Q: What is the target?

A: The flagellar protein FliT from Paenibacillus, or possibly one domain of it. The site is a largely helical surface mixing hydrophobic and charged side chains. Structures and binding changes here are all computed, with no laboratory measurement.

Q: The target sequence is: MNEVNPYVSQLVYLTKDIVERLDRVEYEELALFSDKREDIVHKIEALKTHLSSENKLELRNLCQFDQAILSRMNHLKQEAGDWLLRQGTIKVQKSAYQADYAPESMFFDSKK

The starting minibinder is: MSKKALKKLLKRIAALKAAADDDDGDDDDDDDARKALAELIFIVADYLEEYLKYIISRLLRLI

In silico complex, binder last:
């Protein structure tokens, strides 16, 4: 029995499921998807010597879905960036310091 | 960015969305909340894009 097969199937299913709903998916679900995908990839990596030629073909075919998922993420990033540019245009005479302020300090709270 | 840091950012985004949904009208405090929300979403989306590229790269090395 090929122990890796359930993980490859899970990855394919997870990917196809989000792609079917991709135009309605927001950053929260993309974050959950990314976390689940990483966990599954980690398990497949631990079993890489068990990958069959069929498994590798299935994984290779995921490239077509990856492009769409990355495009959705870029769209969400562009939407937020467009809003920020519009705010920058209205309030652009403020100093340039808002790029340096809270996001970096927020990361200090989460570091171990 | 770690997974722990990402979860904290998602919680902060959820809190800002709840605050932005309050019926405050169009004052500057509402714009500041919306700006902070957009900045966090941009950071999260940028991180997720790079994170997925990294995972894709790992998959390609398996095949």
């Amino acid at each position: 029995m090929n122990e890796v097969n359930p993980y490859v199937s899970q990855l394919v299913y997870l990917t196809k499921d989000i792609v079917e709903r991709l135009d309605r998916v927001e950053y929260e679900e993309l974050a959950l998807f990314s976390d689940k995908r990483e966990d599954i990839v980690h398990k497949i990596e631990a079993l890489k010597t068990h990958l069959s030629s069929e498994n590798k073909l299935e994984l290779r075919n995921l490239c077509q879905f990856d492009q769409a998922i990355l495009s959705r993420m870029n769209h969400l990033k562009q939407e937020a960036g467009d809003w920020l540019l519009r705010q920058g245009t209205i309030k652009v005479q403020k100093s340039a310091y808002q790029a340096d302020y809270a996001p970096e300090s927020m990361f200090f709270d989460s570091k171990k | 960015m770690s997974k722990k840091a990402l979860k904290k950012l998602l919680k902060r985004i959820a809190a800002l969305k709840a605050a932005a949904d309050d019926d405050d009208g169009d004052d500057d405090d509402d714009d500041d909340a919306r700006k902070a929300l957009a900045e966090l979403i941009f950071i999260v989306a940028d991180y997720l894009e790079e994170y997925l590229k990294y995972i894709i790269s790992r998959l390609l090395r398996l095949i």

How are variants compared?

A: Each is built on and judged against the reference, the best design so far. Edits are always in the binder, whose second helix supplies most of the contacts.

Q: Binder Ile55 rests against target Arg37, Glu38 and Val41, and Ile63 against target Lys56, Leu59 and Arg60. Give me a call on I55A with I63L: keep, cut, or indifferent?

A: Cut; predicted binding worsens. Ala55 only grazes Arg37, while Leu63 keeps its neighbours but loses a backbone hydrogen bond to Arg60. Either loss could be responsible.

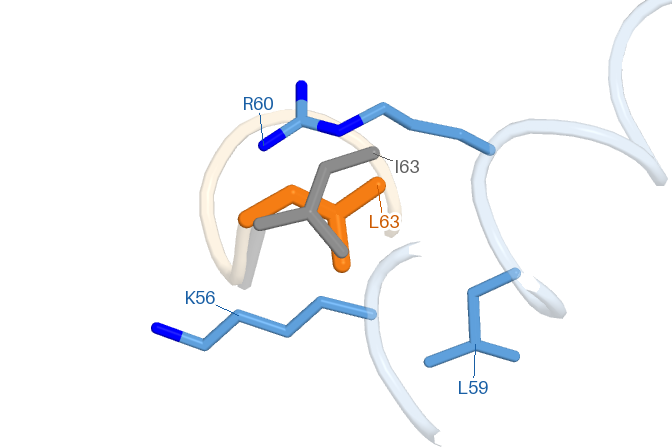
I63L beside target Lys56, Leu59 and Arg60, with the old side chain gray, the new one orange and target residues blue. Only one of the repeated predictions is pictured each time, with dashes for its possible hydrogen bonds; a bond that most other predictions lack is treated as absent in the text.

Q: Binder Ala45 touches target Lys77; Glu49 touches target Met73 and forms a salt bridge with Lys77. True or false: A45L with E49M binds less tightly than the reference.

A: False; it is predicted to bind more tightly and becomes the reference. Leu45 reaches target Tyr27, Met73, Leu76 and Lys77, and Met49 lies against Met73, Asn74 and Lys77. Added hydrophobic packing probably outweighs the lost salt bridge, though neither edit can be credited alone.

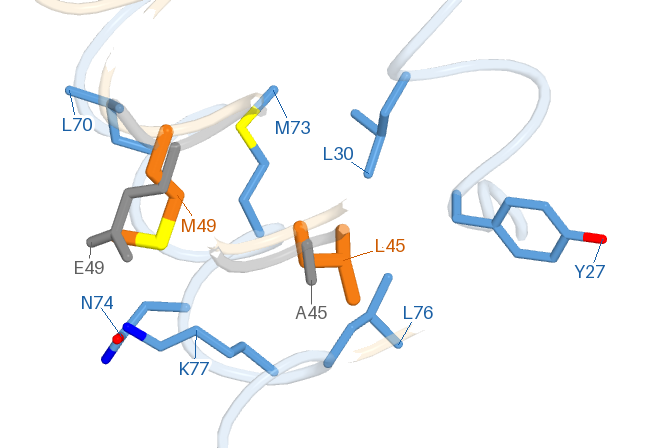
A45L and E49M among target Tyr27, Met73, Asn74, Leu76 and Lys77.

Q: Binder Asp31 and Leu40 have no lasting target contacts. What does D31E with L40I do to binding?

A: It leaves predicted binding about unchanged. Glu31 just brushes target Trp83 and Gln87, and Ile40 stays out of the interface.

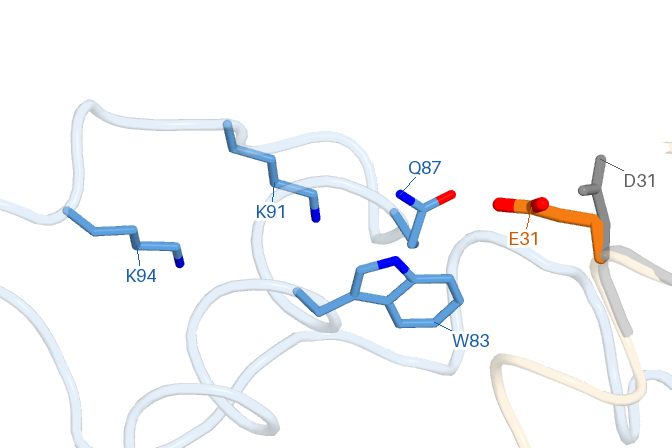
D31E near target Trp83 and Gln87.

Q: Binder Ala38 meets target Trp83 and Leu84; Leu48 meets target Leu30, Ala31 and Met73. Sort A38S with L48K: stronger binder, weaker binder, or no change?

A: Weaker, by prediction. Ser38 keeps its contacts, but Lys48 leaves Leu30 and Met73 and pairs with target Asp35, while binder Lys3 loses its salt bridges to target Asp35 and Glu38. Putting a charge in a hydrophobic patch is the likelier cause, though the edits come together.

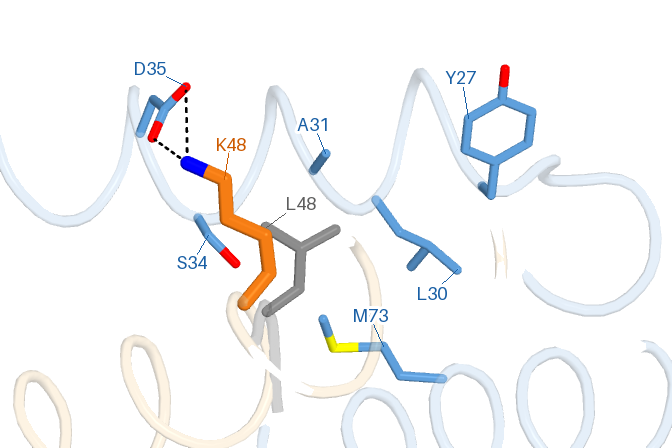
L48K with target Leu30, Ala31, Asp35 and Met73.

Q: Binder Lys35 leans on target Trp83. Would you keep K35E or drop it?

A: Either way; modelled binding hardly shifts, so the reference stands. Glu35 also leans on Trp83, suggesting that this contact is indifferent to charge.

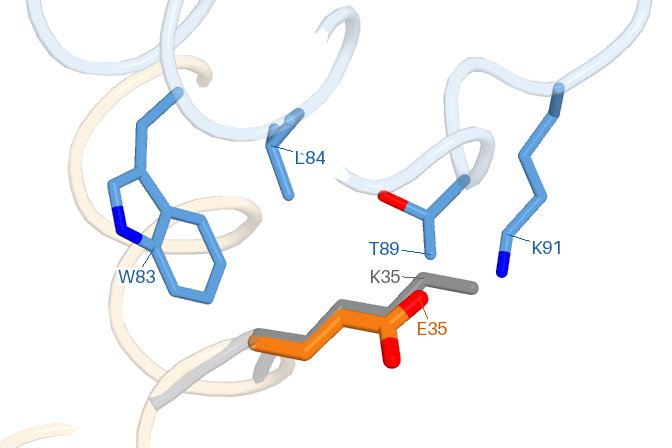
K35E beside target Trp83 and Leu84.

Q: If A38Q replaced the binder alanine facing target Trp83 and Leu84, would the complex be more or less stable?

A: About equally stable, as computed. Glutamine touches the same pair, so there seems to be room for it but no reward.

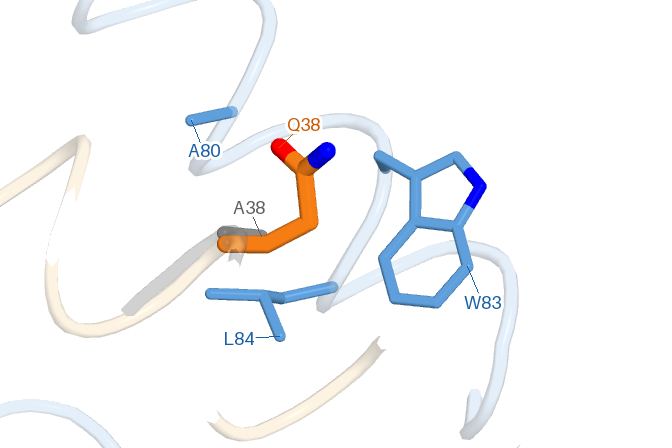
A38Q beside target Ala80, Trp83 and Leu84.

Q: Binder Arg34 also touches target Trp83. Your call on R34A: keep, cut, or indifferent?

A: Indifferent; predicted binding is flat. Alanine still reaches Trp83, so arginine's length and charge appear dispensable.

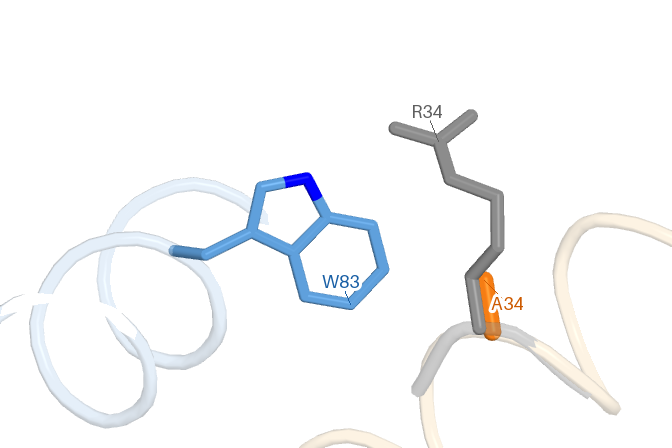
R34A next to target Trp83.

Q: Binder Leu10, in the first helix, sits against target Tyr27 and Ala31. True or false: L10S binds less tightly than the reference.

A: True, it is predicted to bind less tightly. Serine makes no lasting target contact and is probably too short and polar to cover this hydrophobic spot.

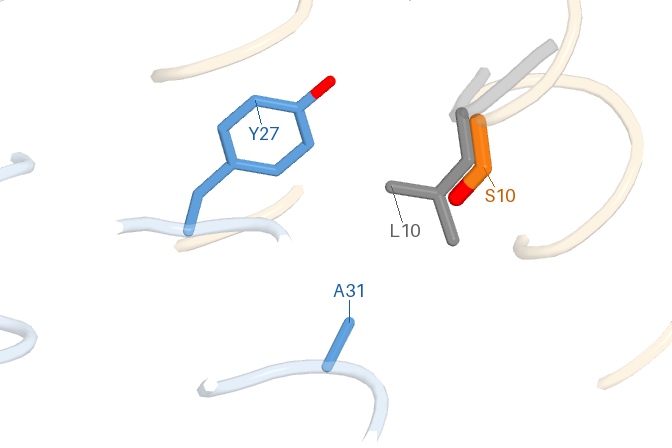
L10S facing target Tyr27 and Ala31.

Q: Binder Asp31 still has no regular partner. Explain what D31E does alone.

A: It leaves computed binding about the same. Glutamate skims target Trp83, Gln87 and Lys91, apparently too lightly to matter.

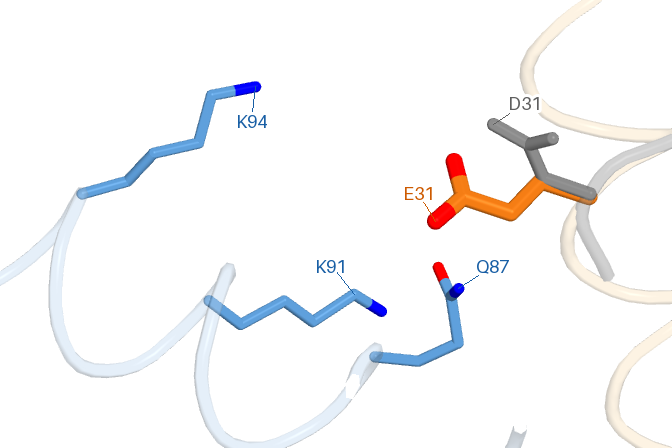
D31E near target Gln87, Lys91 and Lys94.

Q: Binder Ile55 lies against target Arg37, Glu38 and Val41. Which bin for I55T: stronger, weaker, or no change?

A: Stronger, in the prediction, and it becomes the reference. Thr55 gives up Glu38 and Val41 but packs against Arg37 and hydrogen-bonds to it. Binder Tyr51 gains a hydrogen bond to Glu38, but it does that in the weaker Ala55 variant too. Threonine's hydroxyl, which isoleucine and alanine both lack, is the more plausible advantage.

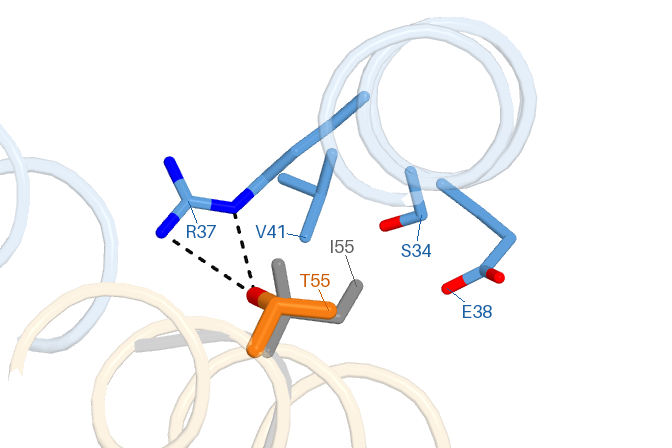
I55T among target Ser34, Arg37, Glu38 and Val41.

Q: Binder Leu52 nestles among target Arg37, Ile69, Leu70 and Met73. Keep L52F or drop it?

A: Either way; expected binding stays level, and leucine remains. The ring adds target Phe33 and Asp66, while binder Thr55 loses its packing against Arg37, which may offset the gain.

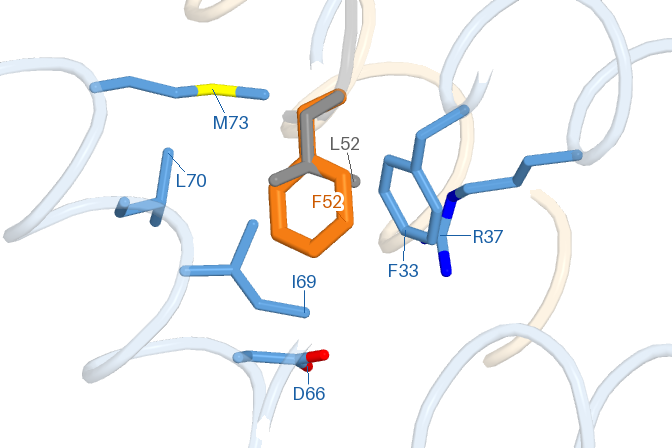
L52F among target Phe33, Arg37, Asp66, Ile69, Leu70 and Met73.

Q: Suppose L52F went in with L48D, replacing the leucine on target Leu30, Ala31 and Met73. More or less stable?

A: The modelled complex is less stable. Asp48 hydrogen-bonds to target Ser34 and the Ala31 backbone and keeps Met73, but loses the packing on Leu30 and Ala31. Phe52 sits much as before, adding a backbone hydrogen bond to Arg37. Since L52F alone is neutral, L48D is implicated: those hydrogen bonds probably cannot repay the cost of burying a charge.

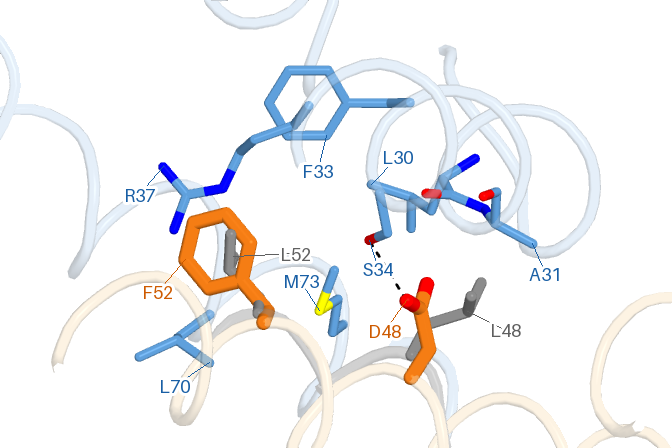
L48D and L52F with target Leu30, Ala31, Phe33, Ser34, Arg37 and Met73.

Q: In this reference, binder Lys35 only grazes target Trp83 and Leu84. Keep, cut, or indifferent on K35E?

A: Indifferent; predicted binding is flat. Glu35 settles against Trp83, seemingly adding little.

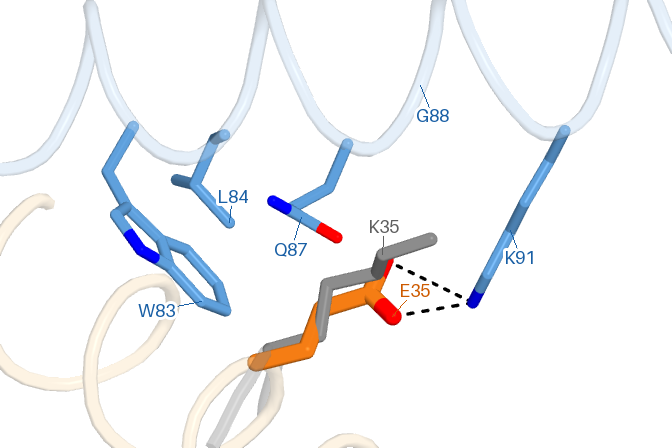
K35E near target Trp83, Leu84 and Gln87.

Q: Binder Arg58 forms salt bridges with target Glu38 and Glu45 and touches Val41. True or false: R58H binds less tightly than the reference.

A: True, according to the prediction. Histidine touches and hydrogen-bonds to Glu45, but loses Val41 and both salt bridges. Shorter and mostly uncharged, it probably cannot serve both glutamates.

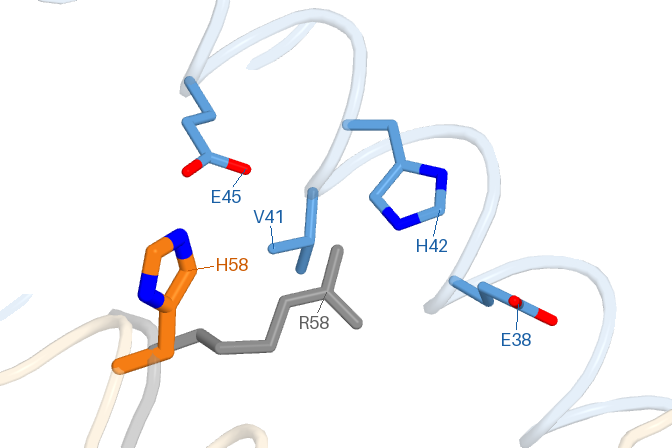
R58H facing target Glu38, Val41 and Glu45.

Q: Binder Lys3 forms a salt bridge with target Asp35. Explain what K3M does to binding.

A: It enhances predicted binding and becomes the reference. Met3 lies along target Ser34, Asp35 and Glu38. Binder Lys7 takes over the Asp35 salt bridge, and binder Lys17 gains a hydrogen bond to target Tyr27. The design thus seems to gain packing without sacrificing a charge pair.

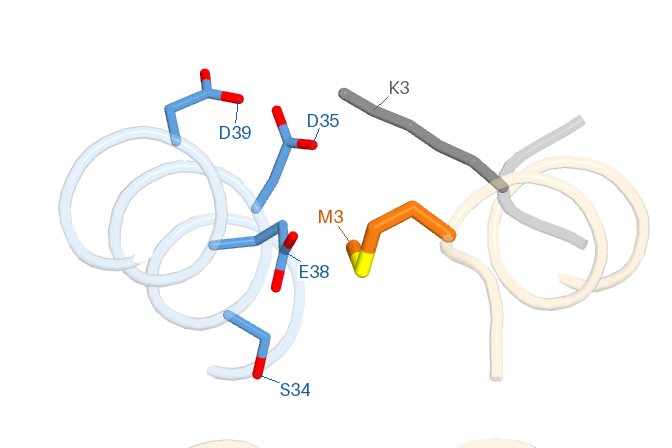
K3M beside target Ser34, Asp35, Glu38 and Asp39.

Q: Sort D31Q, at the binder aspartate with no settled contact: stronger, weaker, or no change?

A: No real change is predicted. Gln31 hydrogen-bonds to target Gln87, but such a peripheral bond may be worth little more than one to water.

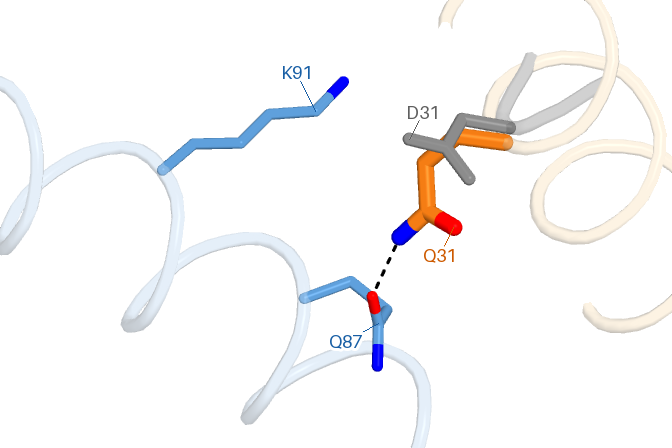
D31Q near target Gln87 and Lys91.

Q: Binder Lys35 now touches target Trp83 and Gln87, and Ile56 touches target Asp66. Would you keep or drop K35E with I56T?

A: Drop it; computed binding suffers. Glu35 keeps Trp83 and forms a salt bridge with target Lys91. Thr56 hydrogen-bonds to target Arg37 and Asp66 and touches Cys63, while binder Leu52 loses target Met73. K35E is neutral in earlier references, so suspicion falls on I56T, perhaps for disturbing the neighbouring hydrophobic packing.

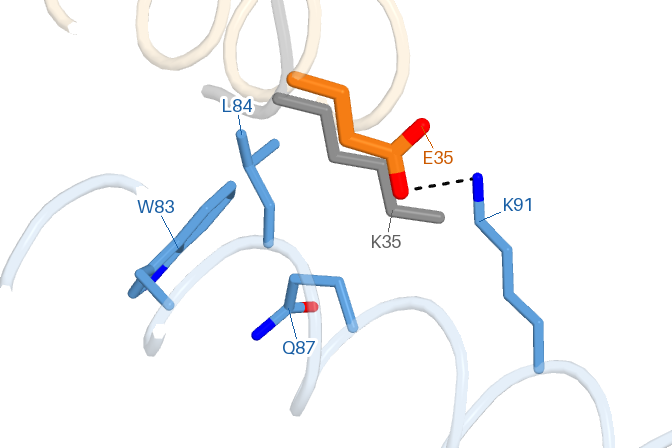
K35E with target Trp83, Gln87 and Lys91.

Q: Which design is best overall?

A: The one carrying K3M, A45L, E49M and I55T. It is predicted to bind far better than the start, with a confidently modelled interface.

Its sequence is: MSMKALKKLLKRIAALKAAADDDDGDDDDDDDARKALAELIFIVLDYLMEYLKYTISRLLRLI

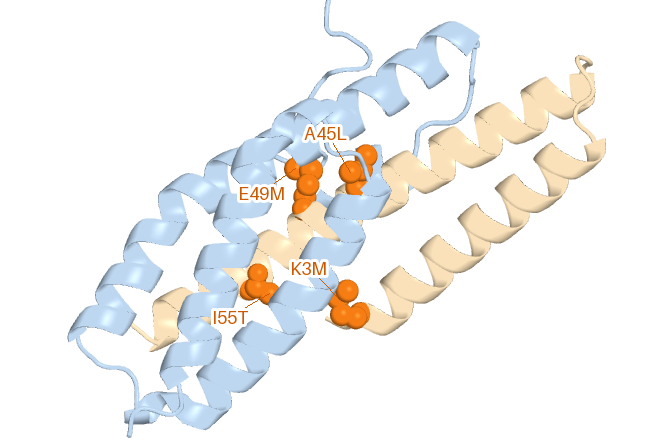
The final complex, with the target pale blue, the binder pale orange and side chains that differ from the start as orange spheres.

Q: What does this target want from a binder?

A: The predictions favor a hydrophobic centre: binder Leu10, Leu45, Leu48, Met49 and leucine or phenylalanine at 52, covering target Tyr27, Leu30, Ala31, Ile69, Leu70, Met73 and Leu76. Beside it, they favor binder Thr55 to hydrogen-bond with target Arg37, binder Arg58 to span target Glu38 and Glu45, and binder Met3 for packing, with Lys7 pairing with target Asp35. Binder positions 31, 34, 35 and 38, near target Trp83, tolerate change but offer no gain in these variants.

They argue against a charge at binder position 48, serine at 10, histidine at 58 and, less certainly, threonine at 56. New hydrogen bonds and salt bridges tend not to pay when they cost hydrophobic packing in the centre.